Biochemist: Which surface of the target does this minibinder cover? The target is UPF0275 protein PM0489 from Pasteurella multocida.

Target sequence: MILSFEYINSFNRLIPICDSCSNYPIGSYVATYIRLFGKNEFEEKGIYDDIVNISIENEFVGFDGIDAFIEGDKVRIGFYLYGKGDEPEDYDPEESEFEIIDRKELIYILKRWKVFIHKPITDPHYQEIIDTKEAYL

Starting binder sequence: MSEALREEAERAIREVAREWGVTLTDEEIQHRIDEYEDAGDRFAEISGGNVRAAKNELIMAVRAGLNFYYEALQ

In silico complex, binder last:
């Protein structure tokens, strides 16, 4: 999938944003998930550490309002997700909306996002285009 | 954006402000809702009539954007 990192103006302050450059729905939920990683999420024992720790194979790494579920070398990202056997009694599988990304690709995007959000903002038009397949190079 | 999406954006704005300990006037809330008008329109368009998906993505866009905004004020 192809993502962009760039800045938008929010009341006279530039803030970072991640978007999908692919056709909907490709990368839309991934981009939305990435946006939620602020500096705290990259601190020691934050969510990022759980994602890069390959001993964690079956765990939720989502936020309030968007779910992410590690399943070995894959991550499901989206809404209304449950682990197998953990579905609530009123679960409607047609309500779940998600996409699947390779865990290695997600780690690559997050490493790039970490660098991007920690950069001093010197050019309001600065942009990065991320091809997630670069994770395998 | 639709009135339903505007209501969801307002709810998200109030929640994030509360989490950051920020008190907003009604005018400030309306300015923030207007800030997300284009995002709401885009999510509604790209989701192809999936109103639930558009709402969920808008809520997360509001939360992410305001978190960065308030963090930068610290």
């Amino acid at each position: 999938m192809i993502l962009s990192f760039e800045y938008i103006n929010s009341f006279n302050r530039l803030i970072p944003i991640c978007d999908s450059c692919s056709n909907y729905p490709i990368g839309s939920y991934v981009a939305t998930y990435i946006r939620l990683f602020g500096k705290n999420e990259f601190e020691e024992k934050g969510i990022y550490d759980d994602i890069v720790n390959i001993s964690i194979e079956n765990e939720f790494v989502g936020f309030d309002g968007i779910d992410a579920f590690i399943e070995g070398d894959k991550v499901r990202i989206g809404f209304y997700l449950y682990g197998k056997g953990d579905e609530p009694e009123d679960y409607d599988p047609e309500e779940s909306e998600f996409e699947i990304i390779d865990r290695k690709e997600l780690i690559y995007i997050l490493k790039r996002w970490k660098v991007f959000i920690h950069k001093p903002i010197t050019d309001p038009h600065y942009q990065e285009i991320i091809d997630t397949k670069e994770a395998y190079l | 954006m639709s009135e339903a999406l505007r209501e969801e954006a307002e709810r998200a704005i109030r929640e994030v402000a509360r989490e950051w300990g920020v008190t907003l006037t009604d005018e400030e809330i309306q300015h923030r809702i207007d800030e997300y008008e284009d995002a709401g329109d885009r999510f509604a368009e790209i989701s192809g009539g999936n109103v639930r998906a558009a709402k969920n993505e808008l809520i997360m866009a509001v939360r992410a954007g305001l978190n960065f905004y308030y963090e930068a004020l610290q």

Structural biologist: The binder's third helix runs from target F79 and Y80, across T32, R35 and L36, to I15, P16 and R13. Its second helix meets target S10, F11, D19 and Y24. All structures and binding outcomes here are predicted, not measured.

Biochemist: Does the binder mutant E57→L/M60→N/F68→H retain, exceed or fall short of the starting design's binding?

Structural biologist: It is predicted to retain it. On the third helix, L57 gives up hydrogen bonds to target S28 and T32. N60 loses target F79 but bonds to the G65 and I66 backbone. H68 trades packing on target G38, W113 and I117 for a bond to the R35 backbone. Gains and losses may cancel, and the starting design stays.

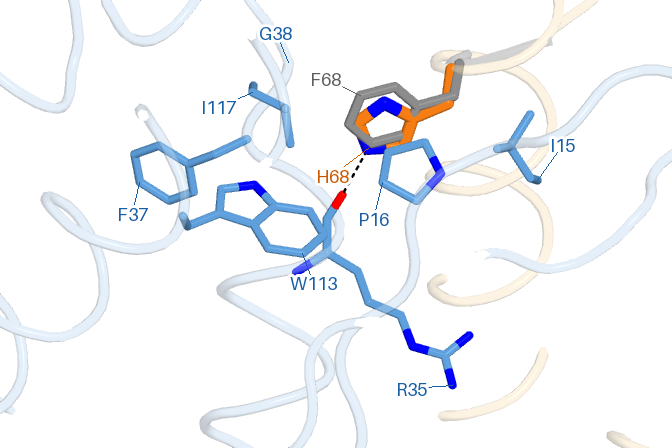
Binder F68→H, old side chain gray and new orange, with target I15, P16, R35 and W113 in blue. In every panel, a dashed line is a polar contact in that particular model; some don't hold up in repeat predictions, and the text doesn't count them.

Biochemist: E57→L alone: keep or toss?

Structural biologist: Either, as predicted binding is unaffected, so it isn't carried forward. Leucine keeps target F79 but loses the Y29 contact and the hydrogen bonds to S28 and T32, which suggests those bonds contribute little overall.

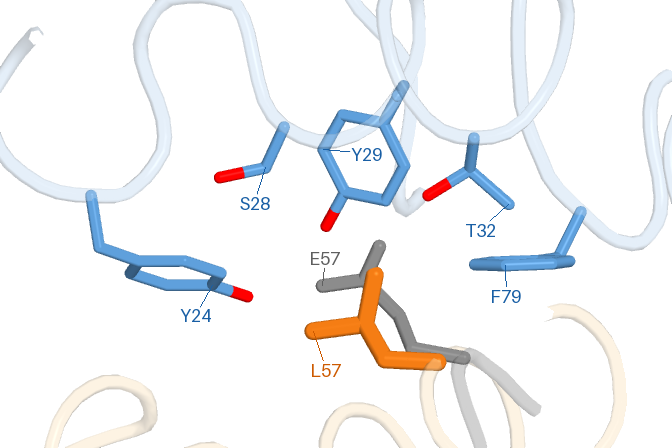
Binder E57→L beside target S28, Y29, T32 and F79.

Biochemist: So if I introduce M60→N/A61→Y/F68→H, does binding go down?

Structural biologist: No, it is predicted to go up, making this the best design so far. Binder A61 only grazes target R35, whereas tyrosine lies against both R35 and I17. Binder N60 and H68 exchange some hydrophobic contact for hydrogen bonds to the target backbone at G65 and R35. The tyrosine plausibly fills unused space, though no mutant tests it alone.

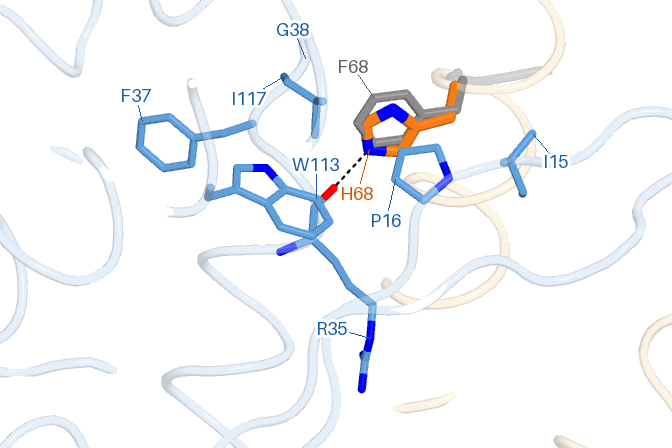
Binder F68→H among target I15, P16, R35, G38 and W113.

Biochemist: Is R32→F/I46→A tolerated without loss of affinity?

Structural biologist: Yes, with computed affinity unchanged, so neither mutation is adopted. On the second helix, position 32 still rests on target F11, and position 46 on target Y24. Neither contact seems to demand the original side chain.

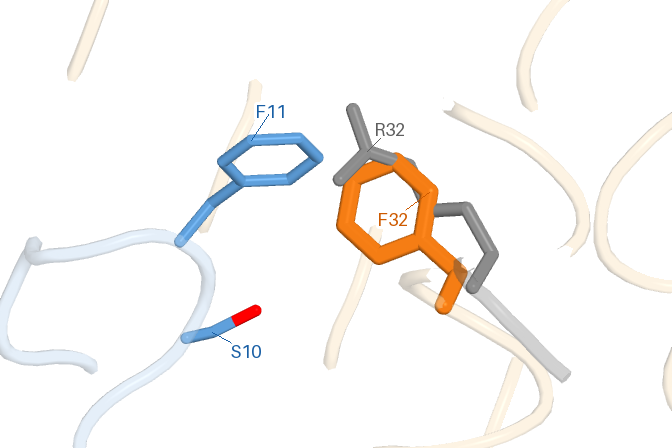
Binder R32→F next to target S10 and F11.

Biochemist: Does A72→E match, beat or trail the best design so far?

Structural biologist: It matches it in predicted binding, and alanine stays. Near the end of the third helix, glutamate preserves the contact with target R13 and adds a salt bridge to K39. Such pairs often gain little when water competes for the charges.

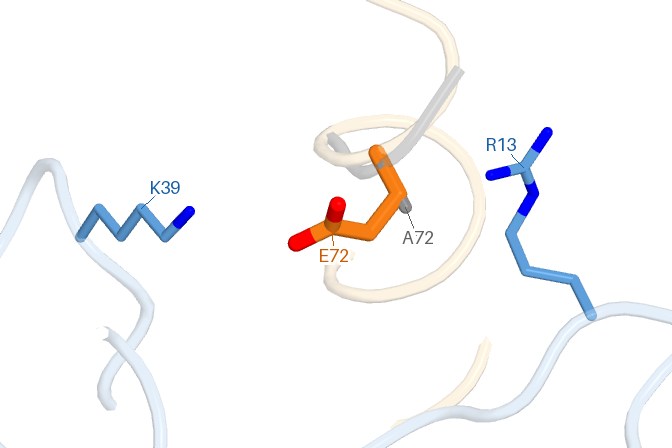
Binder A72→E with target R13 and K39.

Biochemist: A53→R: keep or toss, binding-wise?

Structural biologist: Either; modelled binding is about the same, so A53 remains. Early in the third helix, alanine hardly reaches the target. Arginine hydrogen-bonds to target Y24, S28 and Y29 and pairs with E97. Elsewhere, binder H31 loses target F11 and binder Y69 loses target S10, perhaps offsetting the gain.

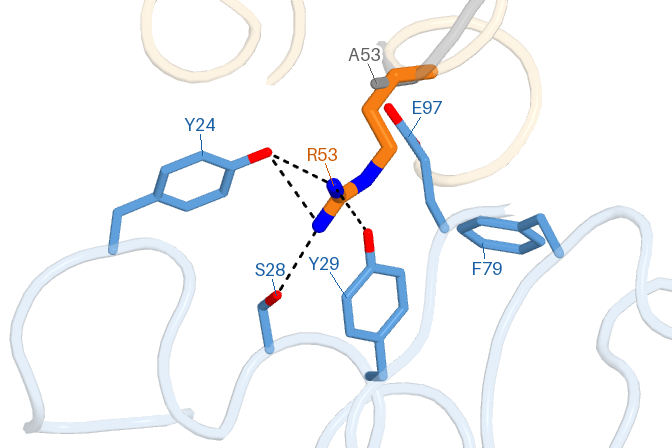
Binder A53→R among target Y24, S28, Y29, F79 and E97.

Biochemist: If I introduce R32→F/R52→A/N60→M, does binding drop?

Structural biologist: No, it is expected to hold steady, and nothing carries forward. Binder F32 keeps target F11, while shortening binder R52 removes contacts with target Y80 and E95. At binder position 60, methionine replaces the backbone hydrogen bond with added packing against target L36, I66 and F79, possibly an even trade.

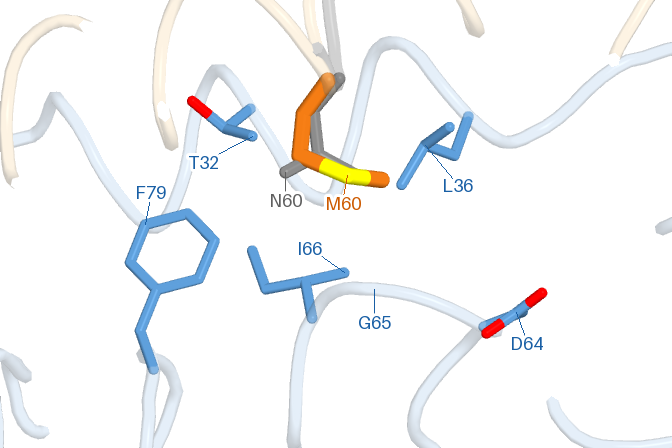
Binder N60→M with target T32, L36, G65, I66 and F79.

Biochemist: Is H31→A/R63→I tolerated?

Structural biologist: Yes, and predicted affinity even improves slightly, so this becomes the best design so far. Binder A31 still touches target F11. On the third helix, isoleucine settles against target L36, which arginine only brushes, and binder R32 regains a hydrogen bond to target S10. A hydrophobic neighbor should suit leucine, but the two mutations' effects can't be separated.

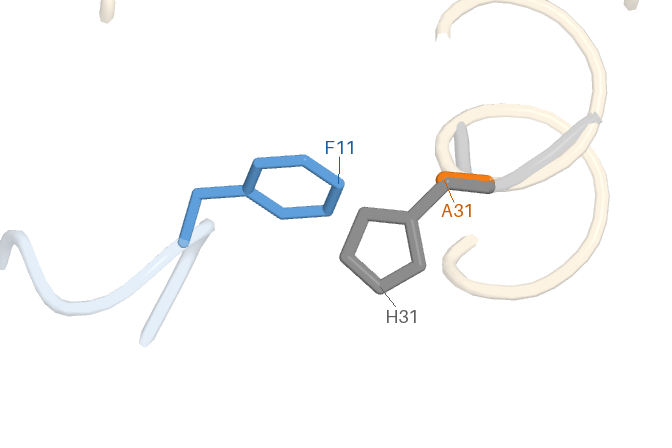
Binder H31→A beside target F11.

Biochemist: Does N56→V/N60→I/H68→F retain, exceed or fall short of that binding?

Structural biologist: It falls far short in the prediction. These third-helix mutations remove hydrogen bonds to target Y80 and to the backbone of G65 and R35. Binder I60 and F68 make broader hydrophobic contact, but may cover polar groups without satisfying them. No single mutation can take the blame.

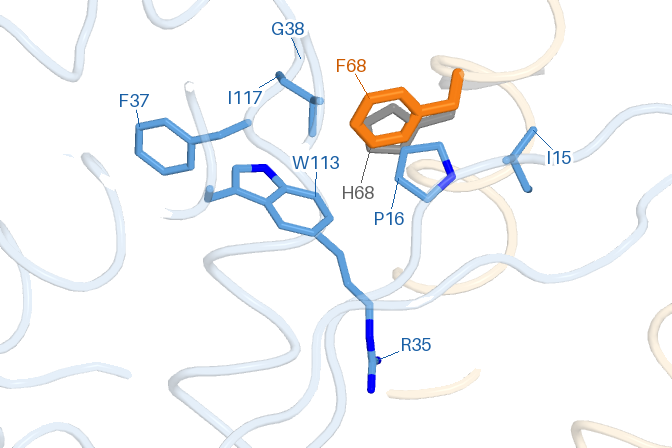
Binder H68→F among target I15, P16, R35, W113 and I117.

Biochemist: R52→M/A53→H/Y69→T: keep or toss?

Structural biologist: Either, since computed binding barely moves; the set is left behind. Binder M52 loses the salt bridge to target E95, and binder T69 gives up most of tyrosine's contact with target S10, F11 and R13. Binder H53 may compensate, hydrogen-bonding to target Y24 and E97 and nestling against Y29 and F79.

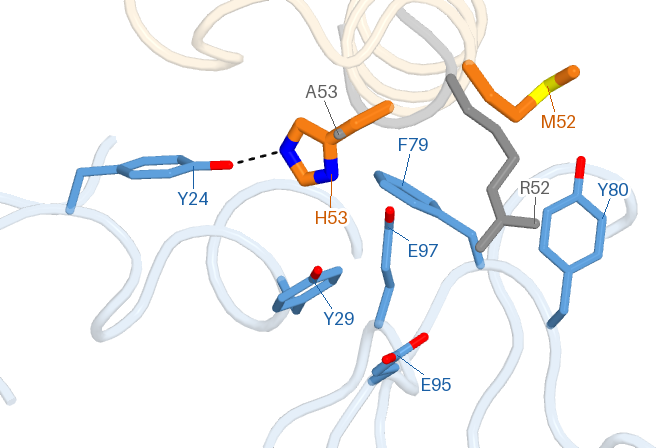
Binder R52→M/A53→H near target Y24, Y29, F79, Y80, E95 and E97.

Biochemist: So with N56→V/N60→S, does binding go down?

Structural biologist: Yes, predicted binding drops sharply, and both asparagines stay. Serine preserves the bond to the target G65 backbone, while valine keeps target F79 but cannot hydrogen-bond to Y80. That casts suspicion on valine, whose branched side chain also suits helices poorly, although the smaller serine could contribute.

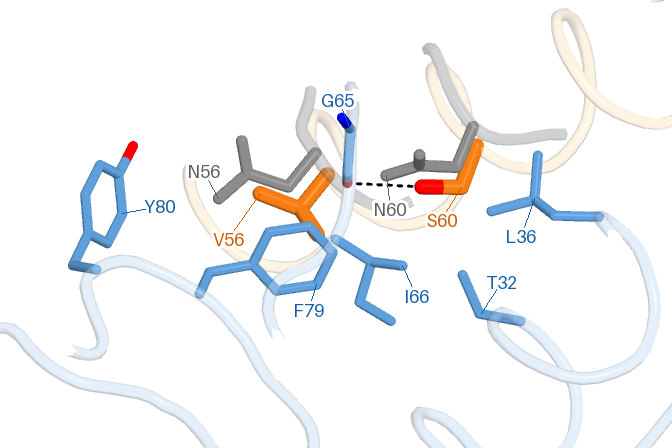
Binder N56→V/N60→S with target T32, G65, F79 and Y80.

Biochemist: Is A72→W tolerated without loss of affinity?

Structural biologist: No, the modelled loss is large. Tryptophan touches target R13 as alanine does, but binder N56 and N60 lose their hydrogen bonds to target Y80 and G65. Its bulk may shift the whole helix; the local contact alone doesn't explain the result.

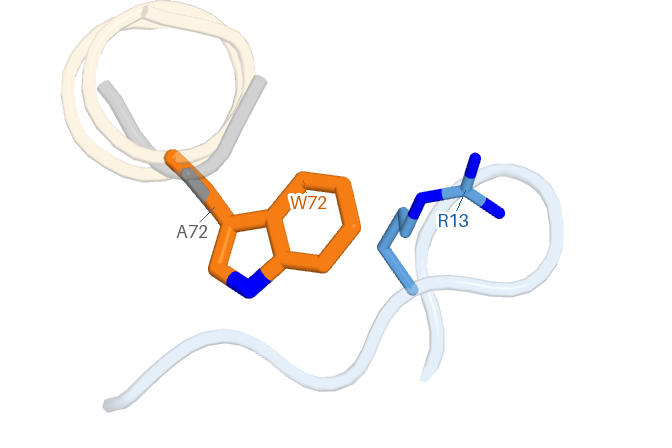
Binder A72→W beside target R13.

Biochemist: Does N56→V/H68→V match, beat or trail the best design so far?

Structural biologist: It trails far behind in predicted binding. The valines cannot supply the side-chain hydrogen bonds to target Y80 and the R35 backbone. The binder can't be placed reliably, however, so its new contacts are unknown.

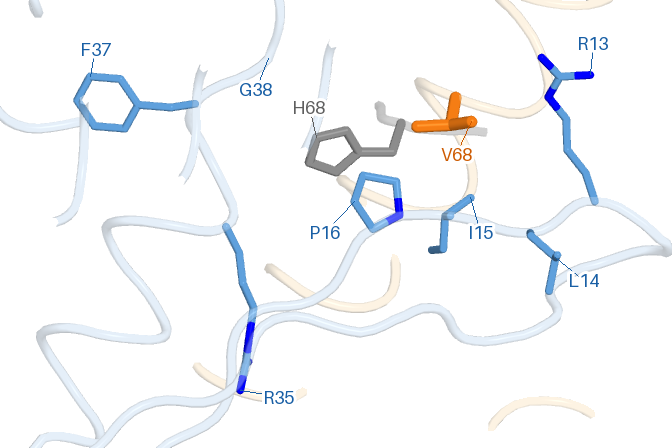
Binder H68→V, shown with target I15, P16, R35 and G38.

Biochemist: N56→F/N60→F/A72→G: keep or toss?

Structural biologist: Either. Expected binding is similar, so the design is unchanged. Both asparagine hydrogen bonds go, but binder F56 lies against target F79 and Y80, and binder F60 spreads over target T32, D64, G65, I66, F79 and Y80. The glycine's backbone bonds to target R13. Broad aromatic packing may substitute for the lost polar contacts.

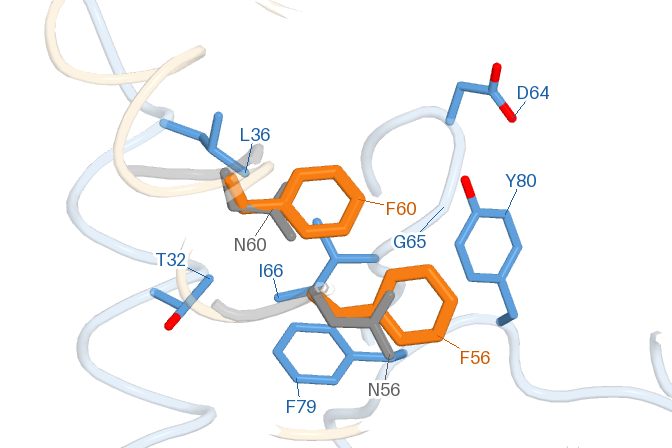
Binder N56→F/N60→F among target T32, G65, I66, F79 and Y80.

Biochemist: If I introduce just H68→V, does binding go down?

Structural biologist: Yes, it is predicted to fall steeply, with no trustworthy bound arrangement. Histidine rests on target I15 and P16 while bonding to the R35 backbone, and valine probably lacks the reach as well as the polarity. This mutation suffices for a large loss, so its earlier pairing says little about N56→V.

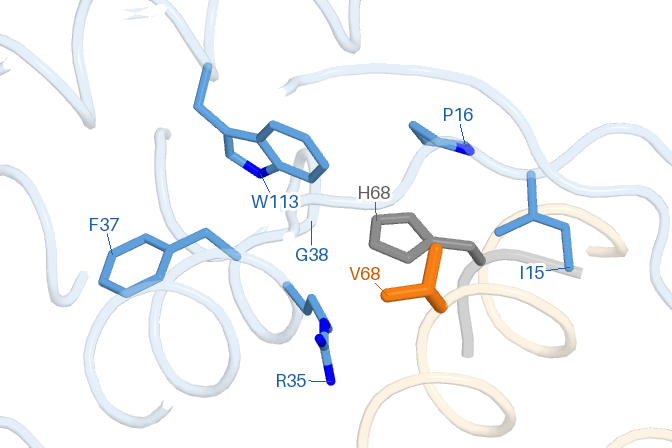
Binder H68→V, shown with target I15, P16, R35 and W113.

Biochemist: Is E57→L tolerated in the best design so far?

Structural biologist: Yes, and computed affinity improves slightly, so it is carried forward. Glutamate's hydrogen bond to target T32 goes, and leucine only skims target Y24, S28, T32 and F79. Those contacts don't explain the gain. The same mutation is neutral in the starting design, so any benefit seems to depend on context.

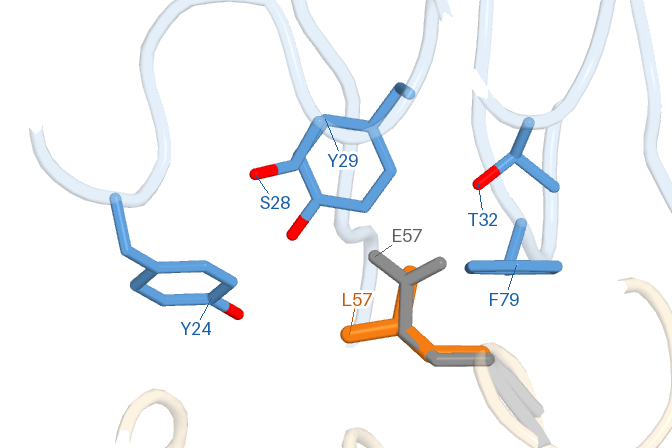
Binder E57→L near target Y24, S28, T32 and F79.

Biochemist: Does A64→Q retain, exceed or fall short of that design's binding?

Structural biologist: It is predicted to fall far short. Midway along the third helix, alanine fits against target R35 and L36. Glutamine adds hydrogen bonds to target R35 and the T32 backbone, but binder N60 loses target G65 and binder I63 loses target L36. The longer side chain probably pries its neighbors away.

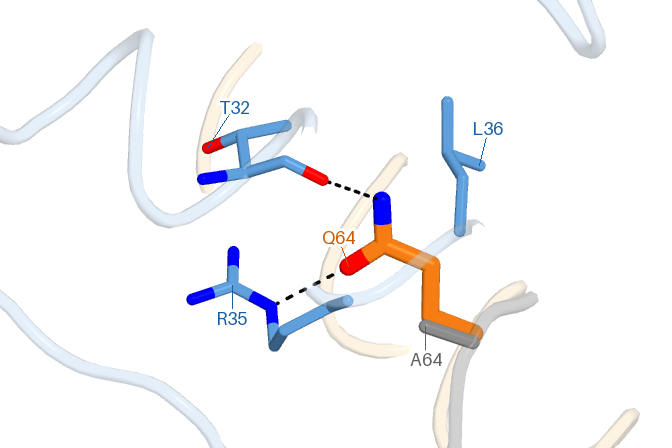
Binder A64→Q with target T32, R35 and L36.

Biochemist: Which design comes out best overall?

Structural biologist: The one carrying H31→A/E57→L/M60→N/A61→Y/R63→I/F68→H. It is predicted to bind far better than the start, with a confidently modelled interface.

Its sequence: MSEALREEAERAIREVAREWGVTLTDEEIQARIDEYEDAGDRFAEISGGNVRAAKNLLINYVIAGLNHYYEALQ

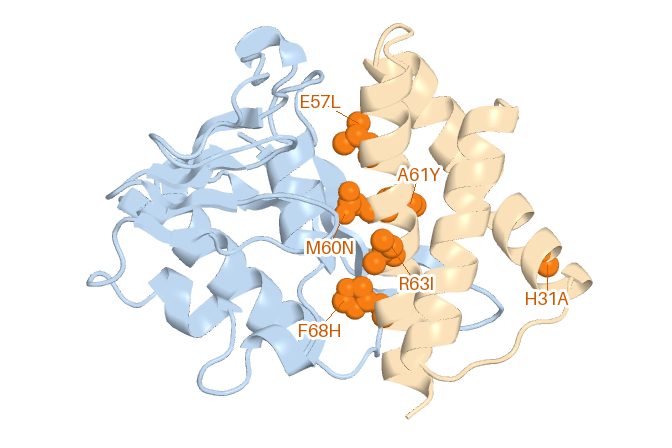
The whole final complex, with the target pale blue, the binder pale orange and side chains that differ from the start as orange spheres.

Biochemist: What does this target want from a binder?

Structural biologist: The predictions favor a closely seated third helix that combines packing with hydrogen bonds to the target backbone. That means histidine at binder position 68, against target I15, P16 and R35, and asparagines at binder 56 and 60, reaching target Y80 and G65. Paired phenylalanines also serve at 56 and 60, as does methionine at 60, each alongside other mutations.

Binder tyrosine 61, against target I17 and R35, and binder isoleucine 63, against target L36, belong to favored combinations, and leucine at binder 57 can add a little. Binder positions 32, 46, 52, 53 and 69 appear permissive.

The predictions favor keeping alanine at 64, and avoiding valine at 68, tryptophan at 72 and probably valine at 56, though that is never tested alone. Extra hydrogen bonds seem to offer little when they come at the cost of neighboring contacts.